# Shaping a nanobody against a DUF2116 zinc-ribbon protein

The target is a bacterial protein containing a Zn-ribbon domain of the DUF2116 family. The site lies in the second half of its sequence, where strands, loops and helical segments present a mix of aromatic, aliphatic and polar side chains.

Target sequence: MKKCPVCESVIVGRTDKKFCSAKCKSVHQYETRQQTEAFYLEVDRQLKINRKILKTYNYKGYTTVRKSALLNDGFNPGFFTHYWKNSRGDVYFFVYDYGFLDLKKSGKNKYLIVQWQEYMRK

The binder is a nanobody of 118 residues, which starts as: EVKLVESGGGLVQPGGSLRLSCAASGFKSDIFILGWYRQTPGKQRDLVADIINDEYLIYGDSVKGRFTISRDNTKNTVYLQMNSLKPEDTAVYYCAAVLDDGLNHEYWGQGTQVTVSS

Co-folded model of the target and the binder:
Amino acid sequence: MKKCPVCESVIVGRTDKKFCSAKCKSVHQYETRQQTEAFYLEVDRQLKINRKILKTYNYKGYTTVRKSALLNDGFNPGFFTHYWKNSRGDVYFFVYDYGFLDLKKSGKNKYLIVQWQEYMRK
Amino acid sequence: EVKLVESGGGLVQPGGSLRLSCAASGFKSDIFILGWYRQTPGKQRDLVADIINDEYLIYGDSVKGRFTISRDNTKNTVYLQMNSLKPEDTAVYYCAAVLDDGLNHEYWGQGTQVTVSS
Repeated sequence: MKKCPVCESVIVGRTDKKFCSAKCKSVHQYETRQQTEAFYLEVDRQLKINRKILKTYNYKGYTTVRKSALLNDGFNPGFFTHYWKNSRGDVYFFVYDYGFLDLKKSGKNKYLIVQWQEYMRK
Repeated sequence: EVKLVESGGGLVQPGGSLRLSCAASGFKSDIFILGWYRQTPGKQRDLVADIINDEYLIYGDSVKGRFTISRDNTKNTVYLQMNSLKPEDTAVYYCAAVLDDGLNHEYWGQGTQVTVSS
């Protein structure tokens, strides 16, 4: 006897019936997507977290923040969408519309938090 | 001694243009932020435009598209080109600098009056 893979109820009816109900079929499809798309969903989740953190600190159009403060909030600087490079070669990494620059070259353990500007769209 | 010296303010008709200059001197550290703020009586100073880390530019919402900030790095001079001036732009304009010295010391000029009136 076959059991429903979602609710474990015995499946009654035709031998080709795979779920006890349309609801259980839909739950299975949702759970399968979570498993097969795990890396995509991990990256998407971290990007959303990063953007929220950067937005919170950048209420004035810019802020300098200690790296430890951002990391404690759950920021991961390895997750970004794109970048802008200024003429000196400084690379501003962006998470959609908010960005960060590592100020390590200035001897500081801080990020400069910035907001995307139209002149960066070249 | 640290000095910020503004110039170029004055009286102008609506729709007109002005160019403000600010010469920065006496700094022993690199300047992290150099820019312009403005204040009307009874209000806080508002951002007009900043140059941050030499080439990151931000503008206040009310001046975007009309004002342009620029910097001559060889002279430590910052300029504000103000076009399409409106009566609402009437204010005292201050040059401001923040040093890249670990303490983020702020310095302000004495201000220059801009009046937009017919």

All structures and outcomes here are computational predictions, and none has been tested in the laboratory. Residues are numbered sequentially along each chain, without an antibody scheme. Each round mutates the binder, starting from the best design so far, and is judged against that design.

## Phe32 in CDR1 and the CDR2 loop

Round 1 makes F32Y, adding a hydroxyl to a ring that rests on the target's Thr64 and Leu112. Predicted affinity decreases sharply, and the variant has no reliable pose. This spot may lack the room or the partner for a polar ring tip.

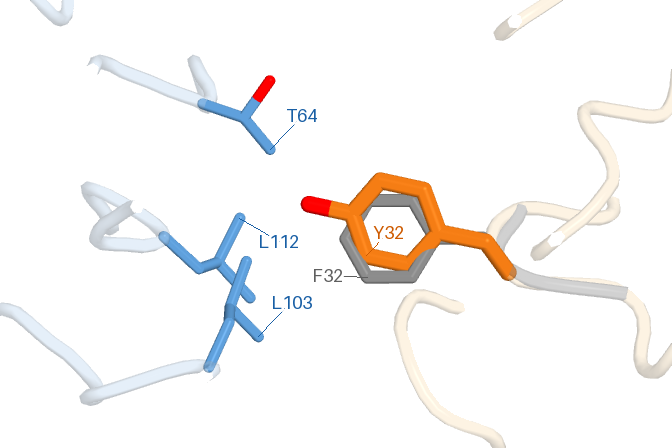
F32Y overlaid on the earlier pose near target Thr64, Leu103 and Leu112, with the old side chain gray, the new one orange and target residues blue. The close-ups each come from a single predicted structure, whose polar contacts are dashed; the description keeps to bonds found in a majority of the models.

Round 2 pairs N53G with G102N. The binder's Asn53 hydrogen-bonds to target Arg88, Asp90 and Tyr92, while Gly102 in CDR3 only grazes target Lys108. The pair is predicted to destabilize the complex greatly, leaving its geometry uncertain. Losing the asparagine's bonds is a plausible cause, but this round cannot separate the two mutations.

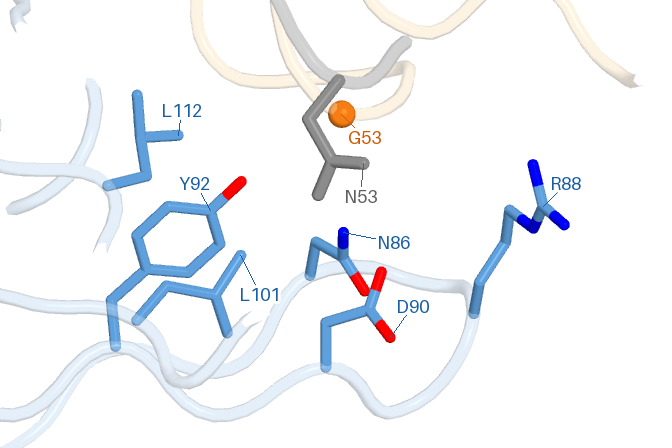
N53G among target Asn86, Arg88, Asp90 and Tyr92.

In round 3, N53V alone replaces that hydrogen-bonding amide with a branched hydrocarbon. Predicted affinity decreases, and no dependable pose emerges. Valine is close to asparagine in size, which suggests that polarity or shape matters here.

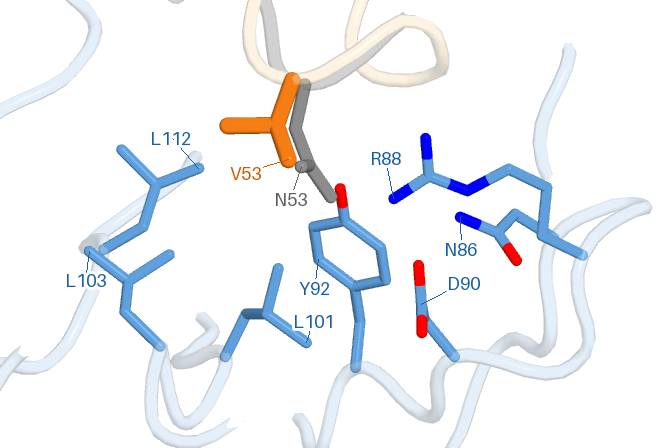
N53V with target Arg88, Asp90, Tyr92 and nearby leucines.

Round 4 combines E55D and L57T. Glu55 lies against target Asn86 and Ser87 and hydrogen-bonds to the latter, while Leu57 meets target Tyr119 through packing and a backbone hydrogen bond. Predicted affinity is essentially unchanged, so neither mutation is kept. Asp55 bonds to Asn86, and Thr57 retains the backbone bond while trading packing for a side-chain bond to Tyr119. The exchanges may roughly cancel.

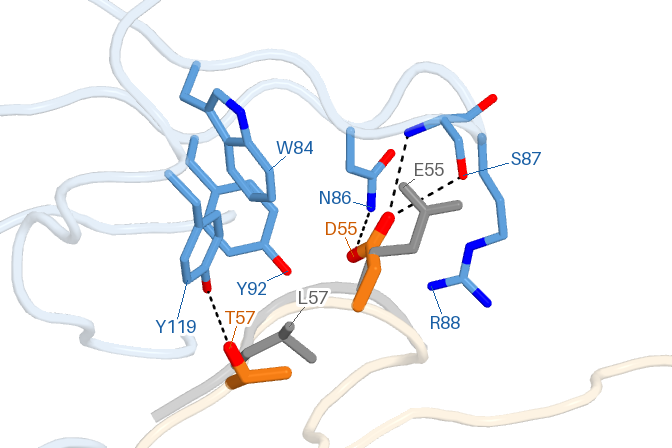
E55D and L57T beside target Asn86, Ser87 and Tyr119.

Round 5 tries N53W, putting an indole where the amide bonds to target Arg88, Asp90 and Tyr92. The result is a large decrease in predicted affinity. The binder cannot be placed with confidence, but tryptophan is probably too bulky for this polar cluster.

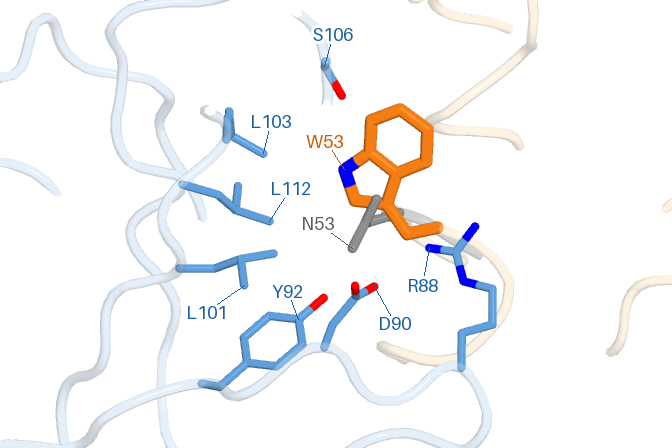
N53W overlaid on the earlier pose near target Arg88, Asp90 and Tyr92.

Round 6 introduces Y56L. Tyr56 hydrogen-bonds to the backbone of target Gly61 and Gln115 and nestles against Val114, Gln117 and Met120. Leucine is predicted to destabilize the complex severely, with no trustworthy pose to inspect. Hydrophobicity alone apparently cannot replace a flat ring tipped with a hydroxyl.

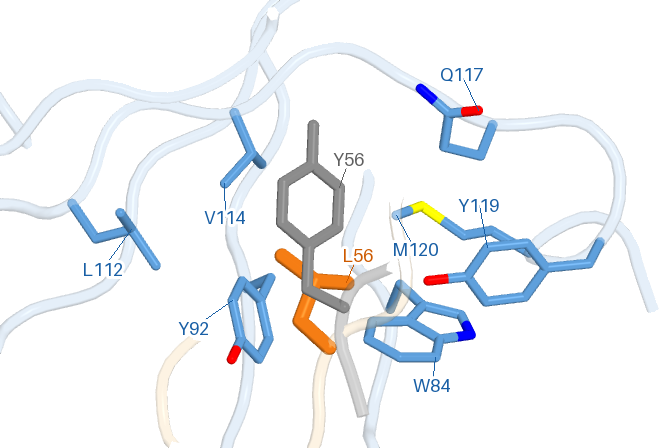
Y56L near target Val114, Gln117 and Met120.

## CDR3 and its CDR2 neighbors

Round 7 tests G102N by itself, at the glycine that brushes target Lys108. Predicted affinity increases, and this becomes the best design so far. Asn102 makes no lasting target contact, but the binder's Leu103 now packs against target Thr64 and Lys108, and its Asp100 swaps a salt bridge to Lys108 for a backbone hydrogen bond. Replacing a flexible glycine may help settle the loop. The result also points to N53G as the liability in round 2.

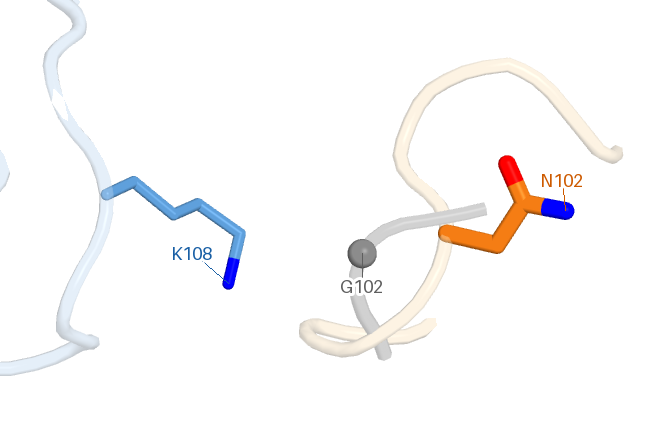
G102N next to target Lys108.

With Y56S, round 8 keeps a hydroxyl but removes the ring that lies on target Val114, Gln117 and Met120. Predicted affinity decreases. The binder shifts, and Ser56 touches target Trp84 and bonds to Asn86 and Tyr92. Meanwhile Phe32 loses target Thr64, and Ile52 loses target Tyr62. Serine seems too short to reach the tyrosine's partners.

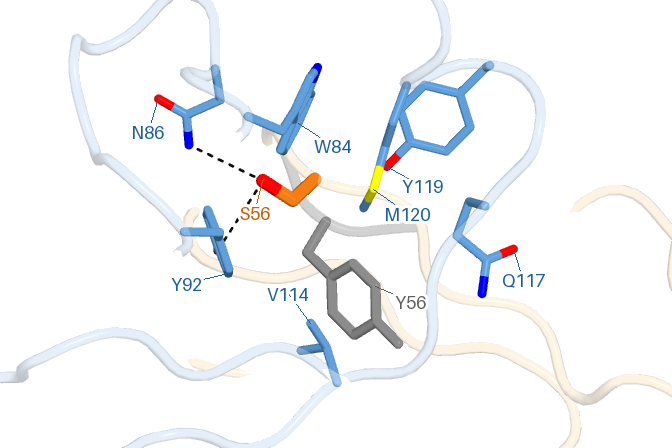
Y56S with target Trp84, Asn86, Tyr92 and Val114.

Round 9 brings E55Y together with D101V. Glu55 engages target Asn86 and Ser87, whereas Asp101 hardly reaches target Lys108. The pair is predicted to stabilize the complex, and both mutations are carried forward.

Tyr55 lies against target Asn86 and Arg88. Val101 packs against target Leu103 and Ser106, and its backbone bonds to target Thr64. The binder's Asn102 also gains a bond to target Lys110, although Asn53 loses its bonds to target Asp90 and Tyr92. Better packing in place of two acidic groups may outweigh such losses, but neither mutation can take sole credit.

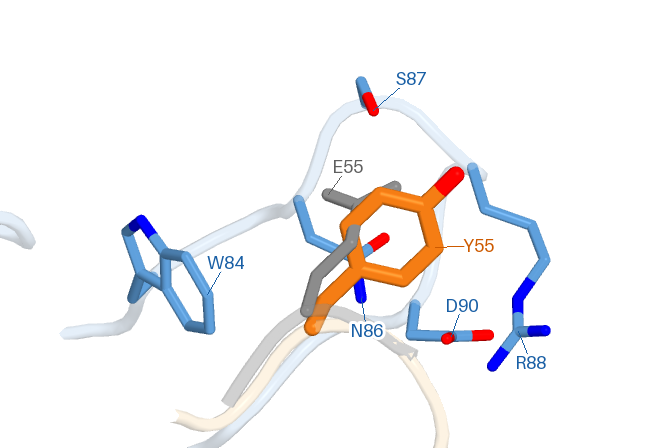
E55Y beside target Asn86, Ser87 and Arg88.

Round 10 applies I58F, at a contact with target Tyr62, and V101N, at the new contact with target Thr64, Leu103 and Ser106. Together they decrease predicted affinity. Phe58 lies instead on target Lys60, Gly61 and Gln115, Asn101 finds no stable partner, and the bond from Asn102 to target Lys110 disappears. Either mutation could be responsible.

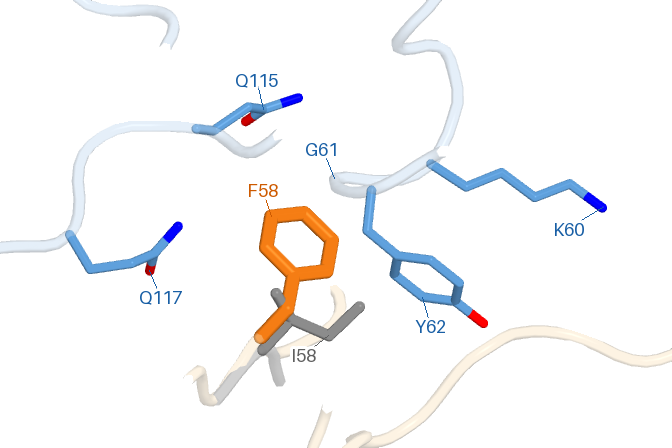
I58F near target Lys60, Gly61, Tyr62 and Gln115.

In round 11, V101T exchanges a methyl for a hydroxyl in the side chain touching target Leu103 and Ser106. This is predicted to destabilize the complex. Thr101 disengages, and CDR3 also loses contacts with target Lys110 and Tyr62. Since threonine and valine have nearly the same shape, nonpolar character probably holds this position in place, which also fits the behavior of Asn101.

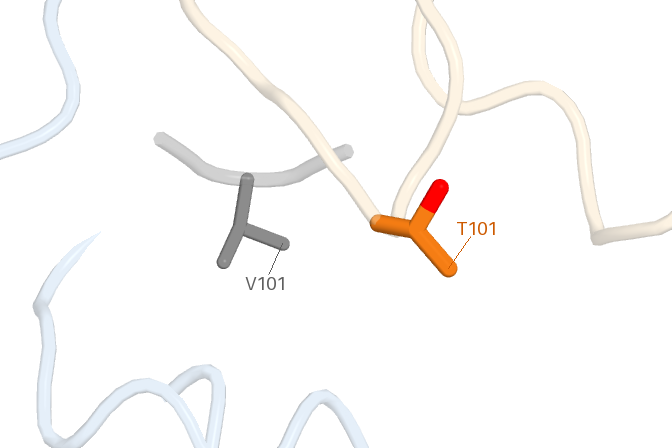
V101T with the earlier binder overlaid on the new pose and no target residue close enough to draw.

Round 12 uses Y56W to enlarge the ring whose hydroxyl reaches the backbone of target Gly61 and Gln115. Predicted affinity decreases steeply, and the binding mode is unresolved. Aromaticity seems insufficient when the ring is wider and the hydroxyl is missing.

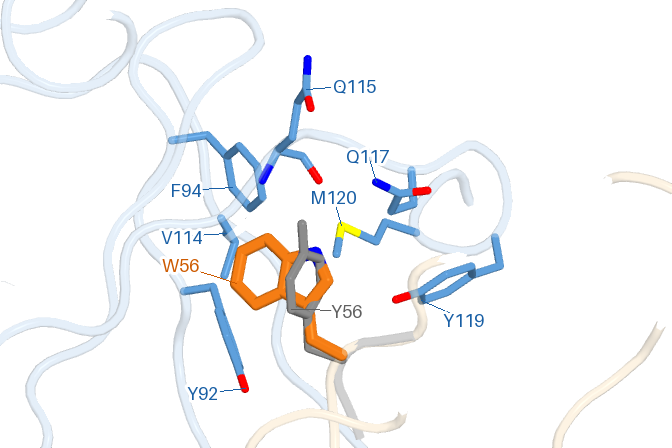
Y56W overlaid on the earlier pose near target Val114, Gln115, Gln117 and Met120.

Round 13 joins N53G and V101P. Both old residues hydrogen-bond through their backbones, Asn53 to target Arg88 and Val101 to target Thr64. The combination is predicted to destabilize the complex strongly and yields no credible pose. Glycine loosens a backbone, while proline constrains it and removes its amide hydrogen, so either could disturb these bonds.

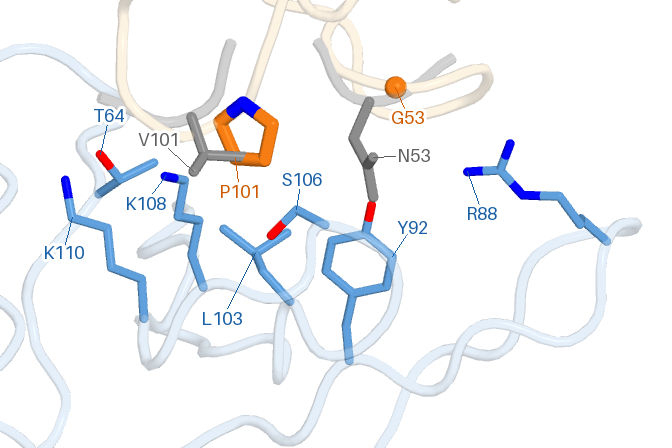
V101P and N53G overlaid on the earlier pose near target Thr64, Arg88, Leu103 and Ser106.

## Around the target's Tyr62, Arg88 and Leu112

Round 14 makes I33V, trimming one carbon from a CDR1 residue that leans on target Tyr62. Predicted affinity increases, and the mutation joins the best design so far. Val33 still touches Tyr62, while Tyr56 gains contact with that same ring and Ile58 with target Gly61. The smaller side chain may let CDR2 sit closer.

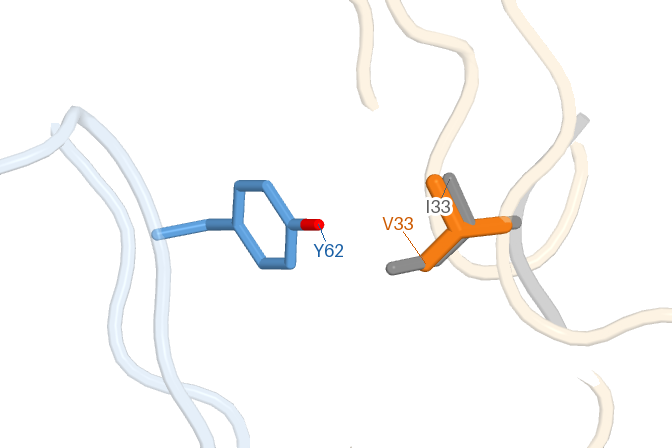
I33V against target Tyr62.

Round 15 isolates N53G, at a residue now linked to target Arg88 through its backbone alone. A decrease in predicted affinity follows. Gly53 scarcely meets Arg88, and the neighboring binder residue Asp54 stops packing against it. Asparagine may therefore support the shape of the loop even without side-chain bonds to the target.

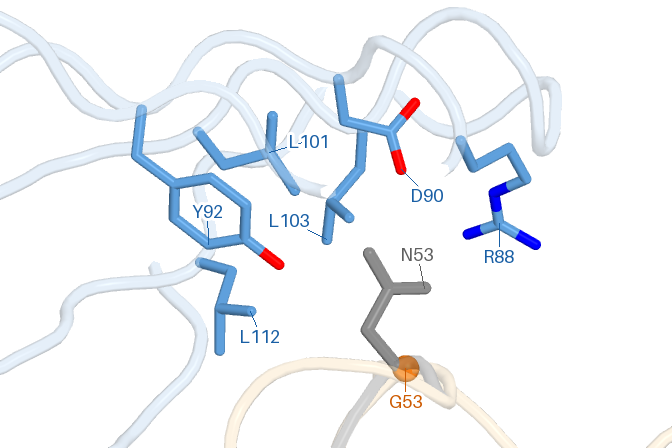
N53G near target Arg88, Asp90 and Tyr92.

In round 16, F32S removes the ring that spans target Thr64, Leu103 and Leu112. Predicted affinity decreases greatly. Ser32 holds no consistent contact, the binder moves, and Val101 loses its backbone bond to target Thr64 and its packing on target Leu103. Taken with round 1, this suggests that the patch needs a large, fully nonpolar side chain.

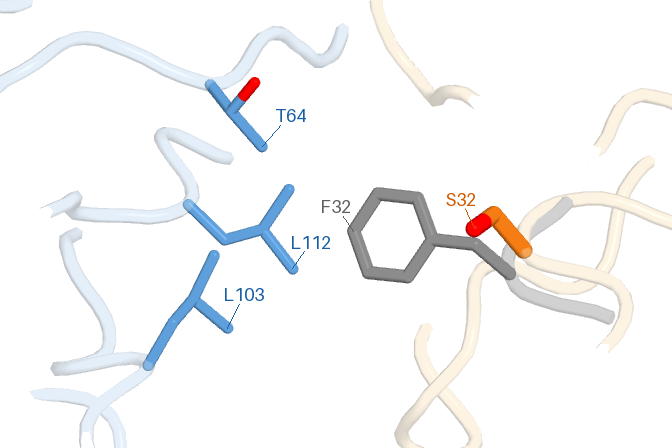
F32S facing target Thr64, Leu103 and Leu112.

Round 17 tests Y56F, deleting just the hydroxyl that bonds to target Gly61 and Gln115. The mutation is predicted to destabilize the complex. Phe56 stays against target Val114, Gln117 and Met120, but the hydrogen bonds and the contact with target Tyr62 are gone. The hydroxyl thus appears to contribute beyond what the ring provides.

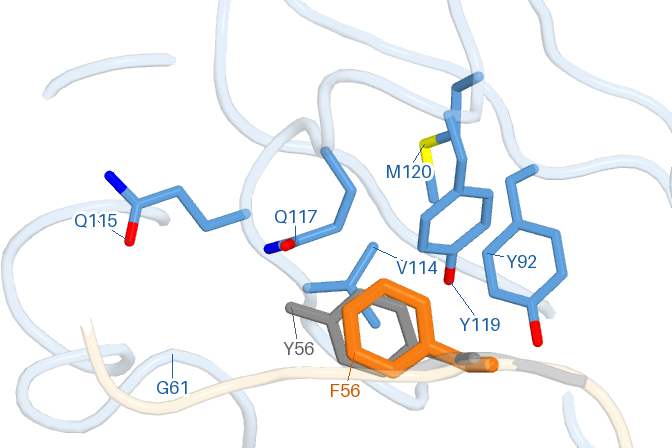
Y56F among target Gly61, Val114, Gln115, Gln117 and Met120.

Round 18 introduces I52W where isoleucine bridges target Tyr62 and Leu112. Predicted affinity decreases by a wide margin. Trp52 touches target Thr63 and Leu112 in a displaced pose, with Val33 and Tyr56 both parted from target Tyr62 and the bond to target Gly61 broken. The indole likely wedges the surfaces apart.

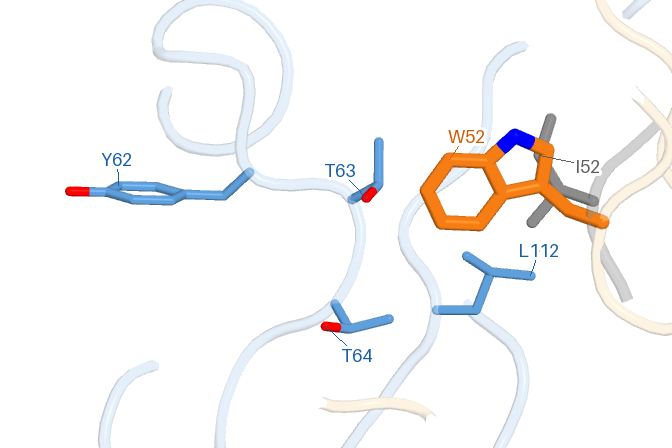
I52W beside target Tyr62, Thr63, Thr64 and Leu112.

## What this target wants from a binder

The best design overall is that of round 14, which carries I33V, E55Y, D101V and G102N. Its predicted affinity is far higher than that of the start, and its interface is modelled with confidence.

Its sequence is: EVKLVESGGGLVQPGGSLRLSCAASGFKSDIFVLGWYRQTPGKQRDLVADIINDYYLIYGDSVKGRFTISRDNTKNTVYLQMNSLKPEDTAVYYCAAVLDVNLNHEYWGQGTQVTVSS

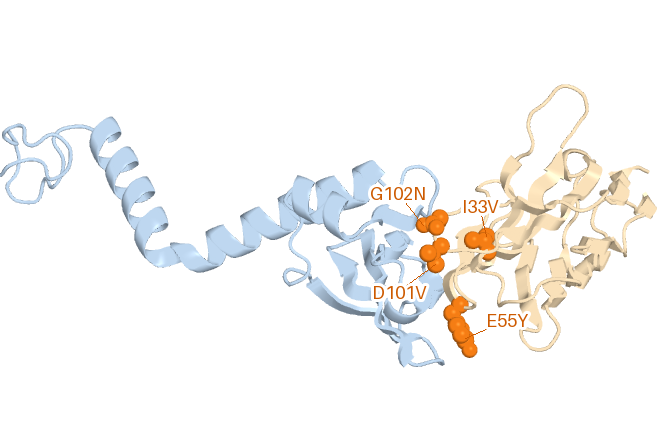
The whole final complex, with the target pale blue, the binder pale orange and side chains that differ from the start as orange spheres.

The predictions favor a closely fitted core. At binder position 32 they prefer phenylalanine, covering target Thr64, Leu103 and Leu112. At 56 they prefer tyrosine, whose ring packs while its hydroxyl bonds to the target backbone. Around target Tyr62, the favored design uses the modest aliphatic side chains of Val33, Ile52 and Ile58.

Target Arg88 is held by the backbone of Asn53, a salt bridge from Asp54 and packing from Tyr55, although the separate contributions of the last two are untested. In CDR3, the predictions favor a small nonpolar residue, valine, at 101 and asparagine over glycine at 102.

They argue against tryptophan at 52, 53 or 56, glycine or valine at 53, a hydroxyl-bearing side chain at 32 or 101, and the removal of either the ring or the hydroxyl of Tyr56.